Scientist: The target is an FkbM family methyltransferase from Actinomycetes. The site spans helices, strands and connecting loops, and the binder is a 123-residue nanobody.

The target sequence is: MSRARHRGSQVSGCAVTRNDGLRRPLPRTAIERVAVTPLVRRIKLKAAEVVVPRLTRILPRDDLERLGSNYGGWWIPTSLIAEDSVVYAAGVGEDASFDLALIERFGCEVWAMDPTPRSIEYASRITEPRWHFLPFGLWKEDALVHFHPPADSAHVSHSATEVRGSGPGFDAQCHSLATFTEKLGHDHVDLLKMDIEGAEGAVLDWIAAERILPRVLCVEFDAPENPWVLRRRLGRLEAVGYVVRRTEGRNYTLTLG

The starting nanobody is: EVQLVESGGGVVQPGGSLRLSCAASGFTLGDYNMYWYRQAAGIERELIAAIFSADLTWYVDSVKGRFTISRDNSENTMYLQMNSLRAEDTGLYYCARVPKGNDNPNIDFIDIWGQGTLVTVSS

Backbone model:
Amino acid sequence: MSRARHRGSQVSGCAVTRNDGLRRPLPRTAIERVAVTPLVRRIKLKAAEVVVPRLTRILPRDDLERLGSNYGGWWIPTSLIAEDSVVYAAGVGEDASFDLALIERFGCEVWAMDPTPRSIEYASRITEPRWHFLPFGLWKEDALVHFHPPADSAHVSHSATEVRGSGPGFDAQCHSLATFTEKLGHDHVDLLKMDIEGAEGAVLDWIAAERILPRVLCVEFDAPENPWVLRRRLGRLEAVGYVVRRTEGRNYTLTLG
Amino acid sequence: EVQLVESGGGVVQPGGSLRLSCAASGFTLGDYNMYWYRQAAGIERELIAAIFSADLTWYVDSVKGRFTISRDNSENTMYLQMNSLRAEDTGLYYCARVPKGNDNPNIDFIDIWGQGTLVTVSS
């Protein structure tokens, strides 16, 4: 289940475990968010799912198809993907069905990125040779980050409590999109999928600023943001040339032009 | 002939250190992704460290902060520096070459294994 999302804005002790020179912890807000009741959280999530699409110019395409499982699938513009396309999938969890569907449909190679221990264990059971797995996180910069897992991945109320999780957490190396492209020998990205549990805003802001612009973006906005923060992030993407082509819940499919 | 030869295993007390070497012949080690696996008695081989093309590295949580994978392309050799060793680190340690075009850590995708070097951590 690659979409084991951090359920809400749980901040369980902002742990940055390394002092490695130029790597710095993310700026902390002066106010850590306190866990909200499950009802208030459900209302916020539903409001974002309903309100933001109504505030968004959506220009559908005739070539959109949904690939992957009912849970882990995404709408993509099939005329923009080919056998030689460069496809990055950030956030795999325990469901690579979208990645594998891309490979079956187009014969392309997919570079999947997920530093979580469950994803690494899951990846060891995938036998598709065009599916490449990198146990690193996608982030706005190169950094070593300590992650605290939610208390229980099965329940929203557990993510809202800041109670210790069932595991001790883990350290993960994270890299910017630029670092991934440089290290993998790619000069562009044709499709980027992001299901990275609250990191998406920082990565999207970085992508817009640095002008490494995937032709297709598939993004899940998982944080319980108020609708205006999400609308503003979409506005920044629109300003650099993205067009929203489809929404499904919190999942957005965008193309460059 | 393409080969990987591990060395540097031995007996060490808890808290001690060992440095394992993996010497490659018949190919340029720096052109490939390379993995370290370990195998405790009665257990399947476990991926513990990786070094990918262009020096991206990865470690399983149980060794992170204690083990360091590295390579020296002038010596065509990969290393695993093991510090703060624990009894549960006891086992056979294998280096492995990942074939080009397939970075999947599933052991069925490894095309070349070394013969292994034994590490024993005991008082």

How do they meet?

Colleague: All the structures and outcomes here are computed predictions, with no experimental check. Numbering runs sequentially along each chain, rather than by an antibody scheme. The binder's CDR2 loop lays F52, A54, L56 and W58 over a target patch that includes I120, L134, P135, F136, H175 and K183. CDR3 lies along the target between A123 and H132, and framework K64 hydrogen-bonds to the backbone of target D171. Each mutant is built on and compared with the reference, the best design so far.

Scientist: What does P105L do in CDR3?

Colleague: It is predicted to bind far better and becomes the reference. The proline rests against target A123 and S124 in a helix, whereas the leucine reaches F133 in a strand. Binder D103 also gains a hydrogen bond to target W111. The benefit may come from hydrophobic contact, from freeing the backbone of proline's constraint, or both.

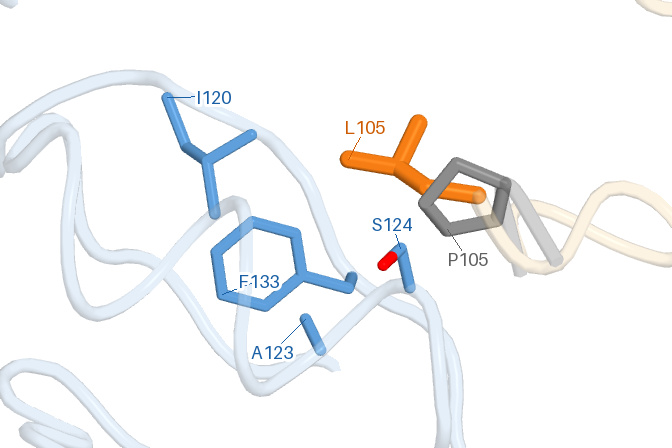
P105L is shown with target I120, A123, S124 and F133, with the old side chain gray, the new one orange and target residues blue. Throughout, dashed lines are the polar contacts of just the one model drawn; only those that persist from model to model count as bonds in the text.

Scientist: And F109H, further along that loop?

Colleague: It comes out about level in the prediction, so F109 stays. Phenylalanine touches target T127 and P129, while the more polar histidine keeps only T127. Elsewhere in CDR3, hydrogen bonds are both gained and lost, and these shifts may offset one another.

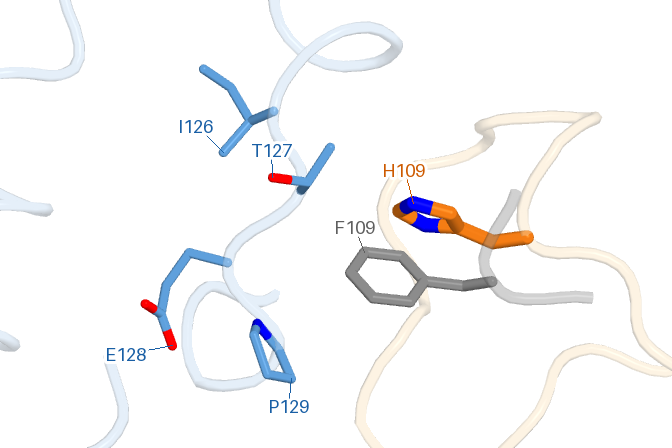
F109H is shown beside target I126, T127, E128 and P129.

Scientist: How does A54I fare in CDR2?

Colleague: This mutant comes out ahead in the prediction, and the change is kept. Alanine contacts only target K183. Isoleucine also reaches L184 in the same helix, and its backbone hydrogen-bonds to K183. The larger nonpolar side chain plausibly covers more of that helix, although CDR3 contacts shift too, with binder D103 trading its bond to target W111 for one to H132.

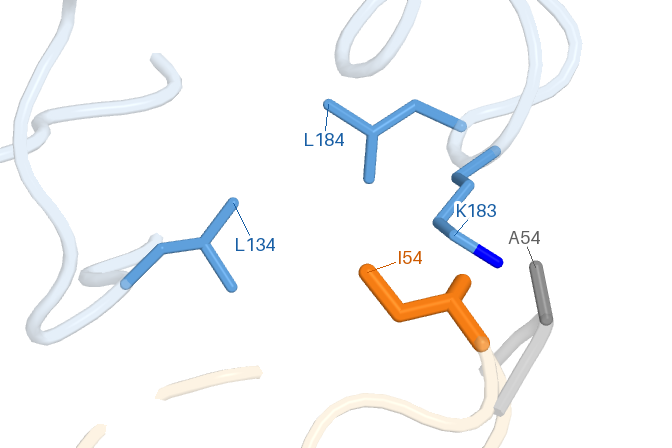
A54I is shown with target L134, K183 and L184.

Scientist: What about G101Y in CDR3?

Colleague: It is predicted to bind worse, so glycine remains. Glycine only grazes target P129 and H132, and tyrosine, for all its bulk, merely brushes P129. Meanwhile binder L56 loses contact with target K183, and binder D103 loses its backbone hydrogen bond to target H132. The loop may need glycine's flexibility or small size to position its neighbors.

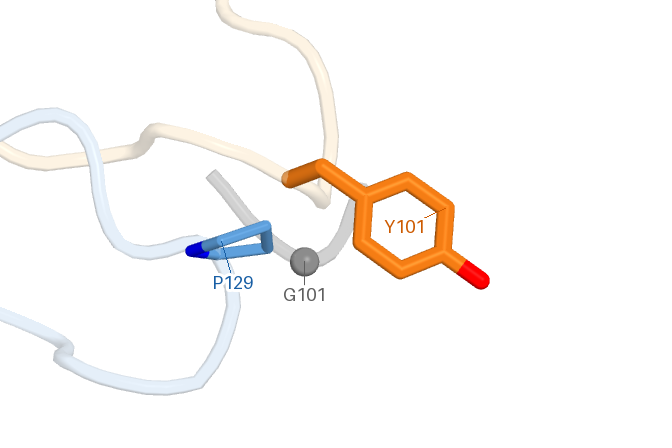
G101Y is shown near target P129, with the old binder laid onto the new pose.

Scientist: What happens with L56Y in CDR2?

Colleague: It comes out far behind in the prediction and is dropped. Leucine nestles against target F136, H175 and K183. With tyrosine, the binder cannot be placed reliably, so there are no new contacts to interpret. One possibility is that the long, rigid ring and its hydroxyl do not fit where leucine does.

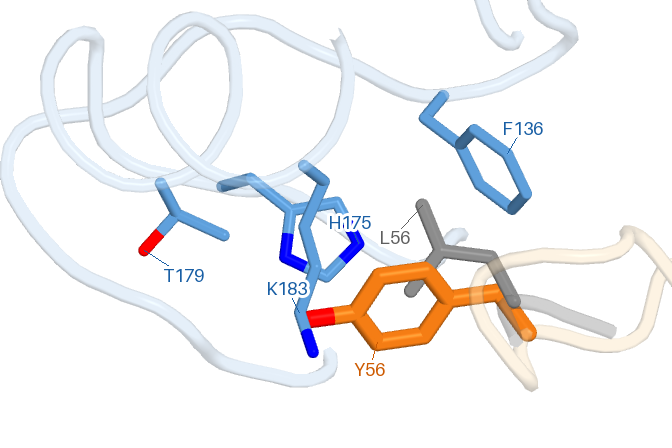
L56Y is shown with target F136, H175, T179 and K183.

Scientist: And N104R in CDR3?

Colleague: Predicted binding is better, and it joins P105L and A54I in the reference. Asparagine hydrogen-bonds to the target backbone at I126, E128 and W131. Arginine keeps those bonds, adds one to the backbone of A123, and lies against S124 and W131. Its long side chain ends in a group rich in hydrogen-bond donors, which probably suits the backbone carbonyls where the helix gives way to a loop. Its neighbors adjust too: binder D103 moves its hydrogen bonding from target H132 to the F133 backbone, and binder L105 reaches target I120. In CDR2, I54 loses its bond to target K183.

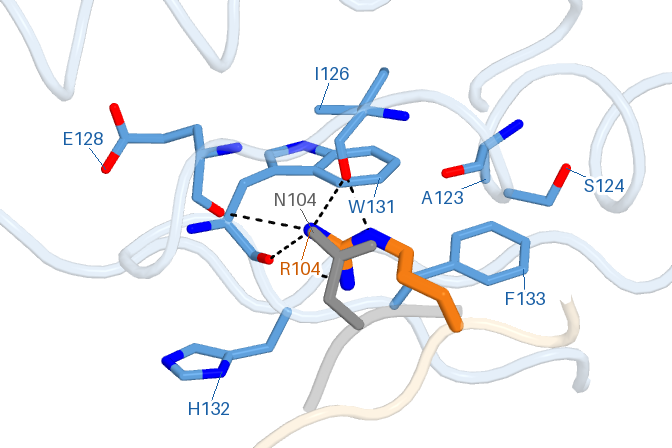
N104R is shown among target A123, S124, I126, E128 and W131.

Scientist: What does F109W do in the same loop?

Colleague: The predicted binding is about the same, and the reference stands. Phenylalanine now only skims target S124 and T127. The larger tryptophan makes fuller contact with T127, but that contact appears to add little.

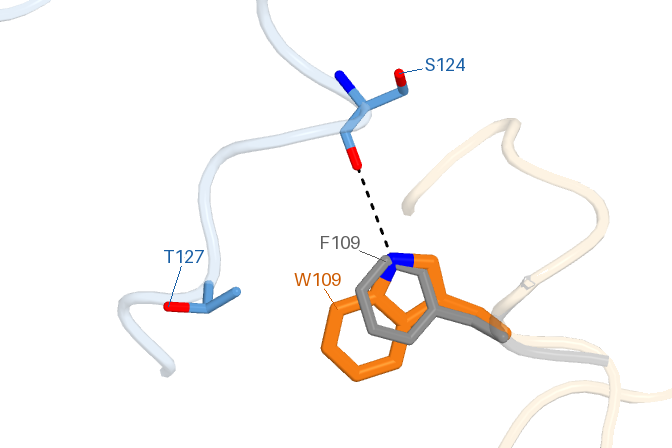
F109W is shown beside target S124 and T127.

Scientist: How about D103F, also in CDR3?

Colleague: That one is predicted to bind worse and is set aside. Aspartate sits against target H132 and F133 and hydrogen-bonds to the F133 backbone. Phenylalanine spreads across target W111, H132, L134 and L184, bonding to H132 and F133 through its own backbone. However, the binder shifts, and its R104 loses contact with target S124 and its bonds to A123 and I126. The extra hydrophobic contact seems not to repay what the neighbor gives up.

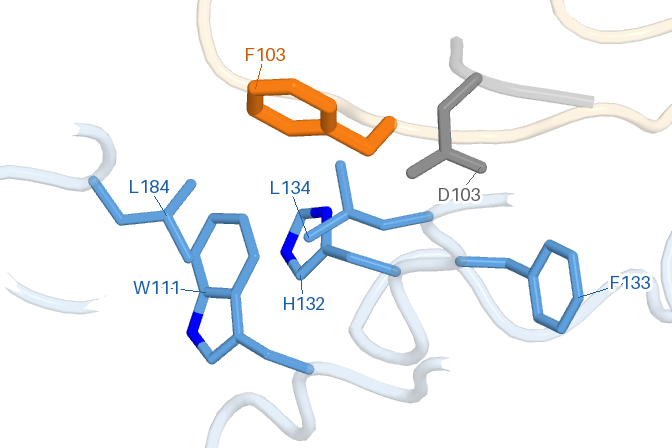
D103F is shown with target W111, H132, F133, L134 and L184.

Scientist: What comes of R104G?

Colleague: It comes out behind in the prediction, so arginine stays. Glycine has no side chain to bond with the target backbone and makes only glancing contact with target W131 and F133. Binder D103 also lets go of target F133, and binder L105 moves off target I120. This suggests that arginine both anchors the loop and positions the residues beside it.

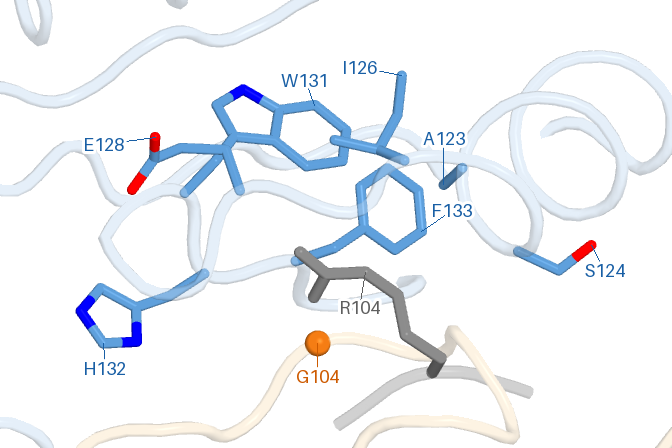
R104G is shown with target A123, I126, E128, W131 and F133.

Scientist: And F109L?

Colleague: The prediction is essentially unchanged, and F109 is retained. Phenylalanine's faint contact with target S124 and T127 gives way to a leucine with no consistent contact at all. Together with histidine and tryptophan, this suggests that the position contributes little to the interface.

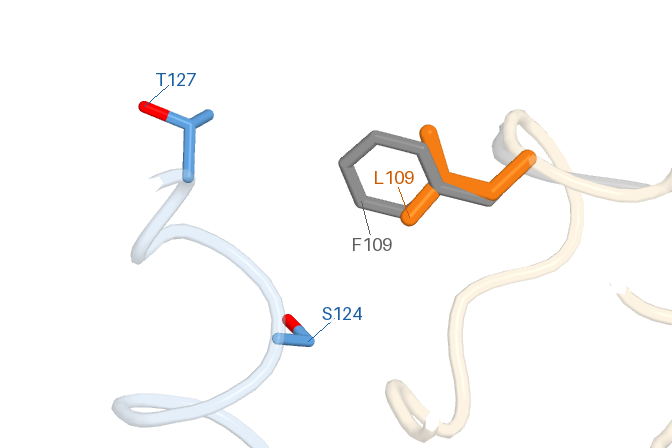
F109L is shown near target S124 and T127.

Scientist: How does R104Y fare?

Colleague: It is predicted to bind far worse and is not kept. Tyrosine leans on target T127 and hydrogen-bonds to the backbone of T127 and E128, but arginine's bonds to A123, I126 and W131 are gone. Binder D103 loses its hold on target F133 as well. A rigid ring tipped with a hydroxyl probably cannot bridge helix, loop and strand as arginine does, though the contacts do not explain why it costs more than glycine.

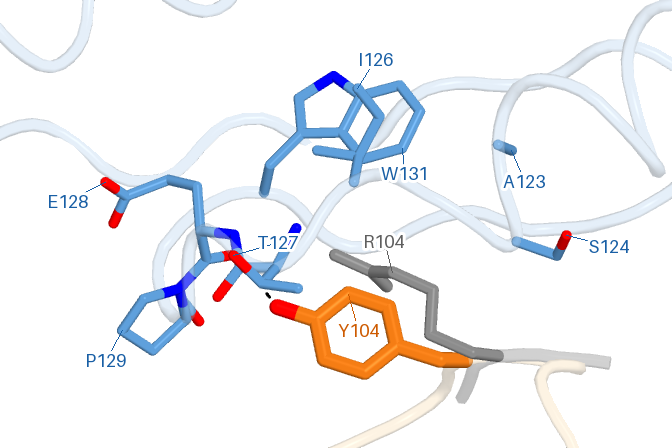
R104Y is shown with target A123, I126, T127, E128 and W131.

Scientist: What about R104Q?

Colleague: Glutamine comes out behind in the prediction, leaving the reference as it is. It touches target P129 and bonds to the backbone of P129 and W131, but misses A123, I126 and E128, and the neighboring contacts rearrange. Polarity alone seems insufficient: like asparagine, glutamine is shorter than arginine and lacks its charge.

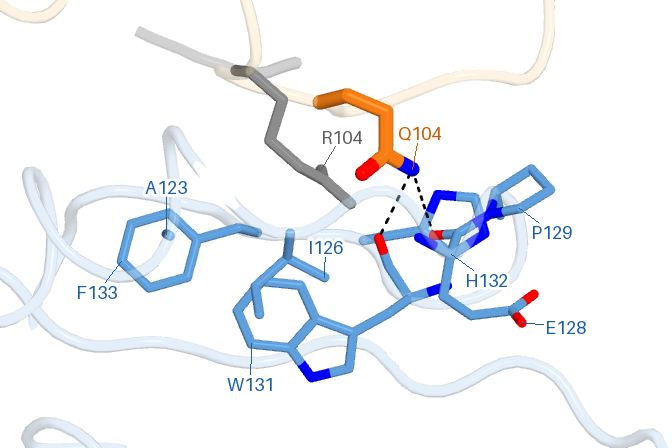
R104Q is shown with target A123, I126, E128, P129 and W131.

Scientist: Back in CDR2, what does F52E do?

Colleague: This mutant is predicted to bind far worse and is discarded. Phenylalanine lies against target P135 and F136. The glutamate mutant has no dependable placement, so the explanation is tentative, but replacing an aromatic ring with a charge on a nonpolar patch would be expected to be costly.

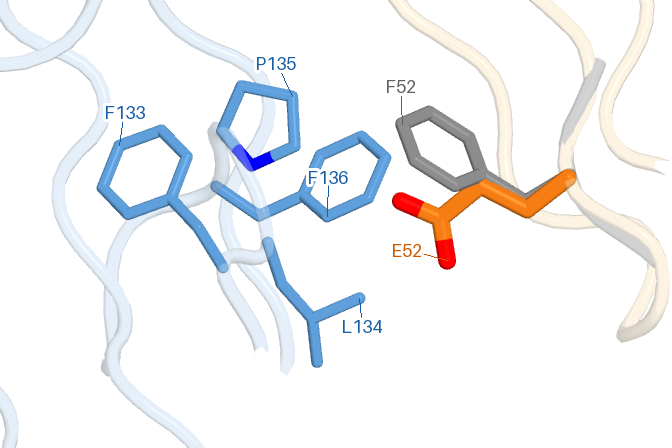
F52E is shown with target F133, L134, P135 and F136, with the mutant laid onto the earlier design's pose.

Scientist: And W58F in that loop?

Colleague: It is predicted to bind about as well as the reference, which keeps W58. Both rings contact target I120, P135 and F136, so the smaller aromatic apparently supplies what this spot needs.

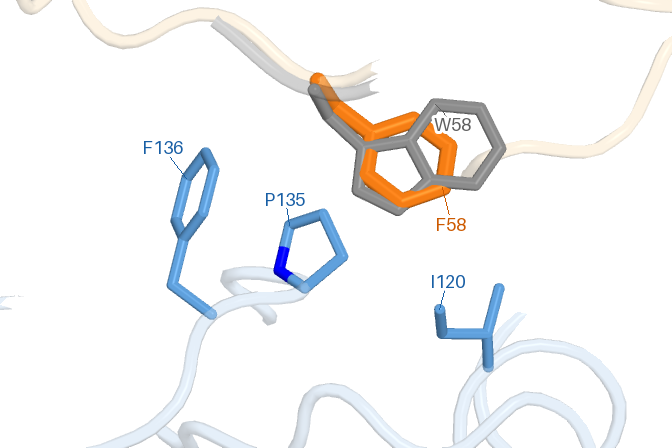
W58F is shown with target I120, P135 and F136.

Scientist: Which design is best overall?

Colleague: The one carrying P105L, A54I and N104R. It is predicted to bind far better than the start, and its interface is modelled with confidence.

Its sequence is: EVQLVESGGGVVQPGGSLRLSCAASGFTLGDYNMYWYRQAAGIERELIAAIFSIDLTWYVDSVKGRFTISRDNSENTMYLQMNSLRAEDTGLYYCARVPKGNDRLNIDFIDIWGQGTLVTVSS

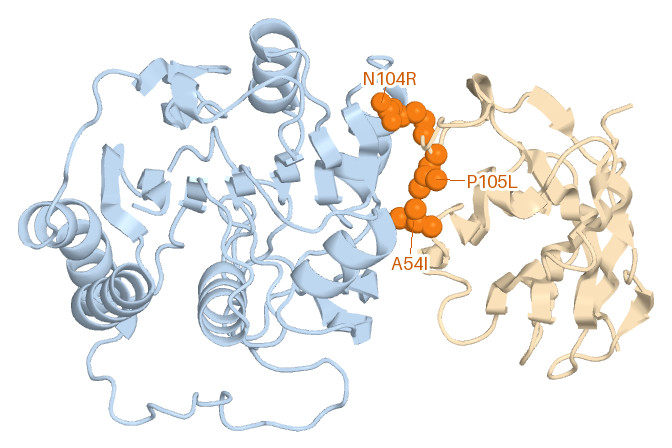
The whole final complex is shown with the target pale blue, the binder pale orange and side chains that differ from the start as orange spheres.

Scientist: So what does this target want from a binder?

Colleague: The predictions favor a hydrophobic CDR2. That means F52 on target P135 and F136, isoleucine over alanine at 54 against target K183 and L184, and L56 among target F136, H175 and K183. Either tryptophan or phenylalanine serves at binder position 58.

In CDR3, they favor arginine at 104, bonding to the target backbone between A123 and W131, and leucine over proline at 105, which ends up against target I120 and P135. Binder G101 and D103 are preferred to the aromatics tried there, while 109 tolerates varied side chains. Binder K64 and N106 bond to the target backbone at D171 and S124, respectively, but no mutant tests their importance.

The predictions most strongly disfavor glutamate at binder position 52 and tyrosine at 56 or 104. They also weigh against shortening R104, or adding bulk beside it that disturbs its hold on the target backbone.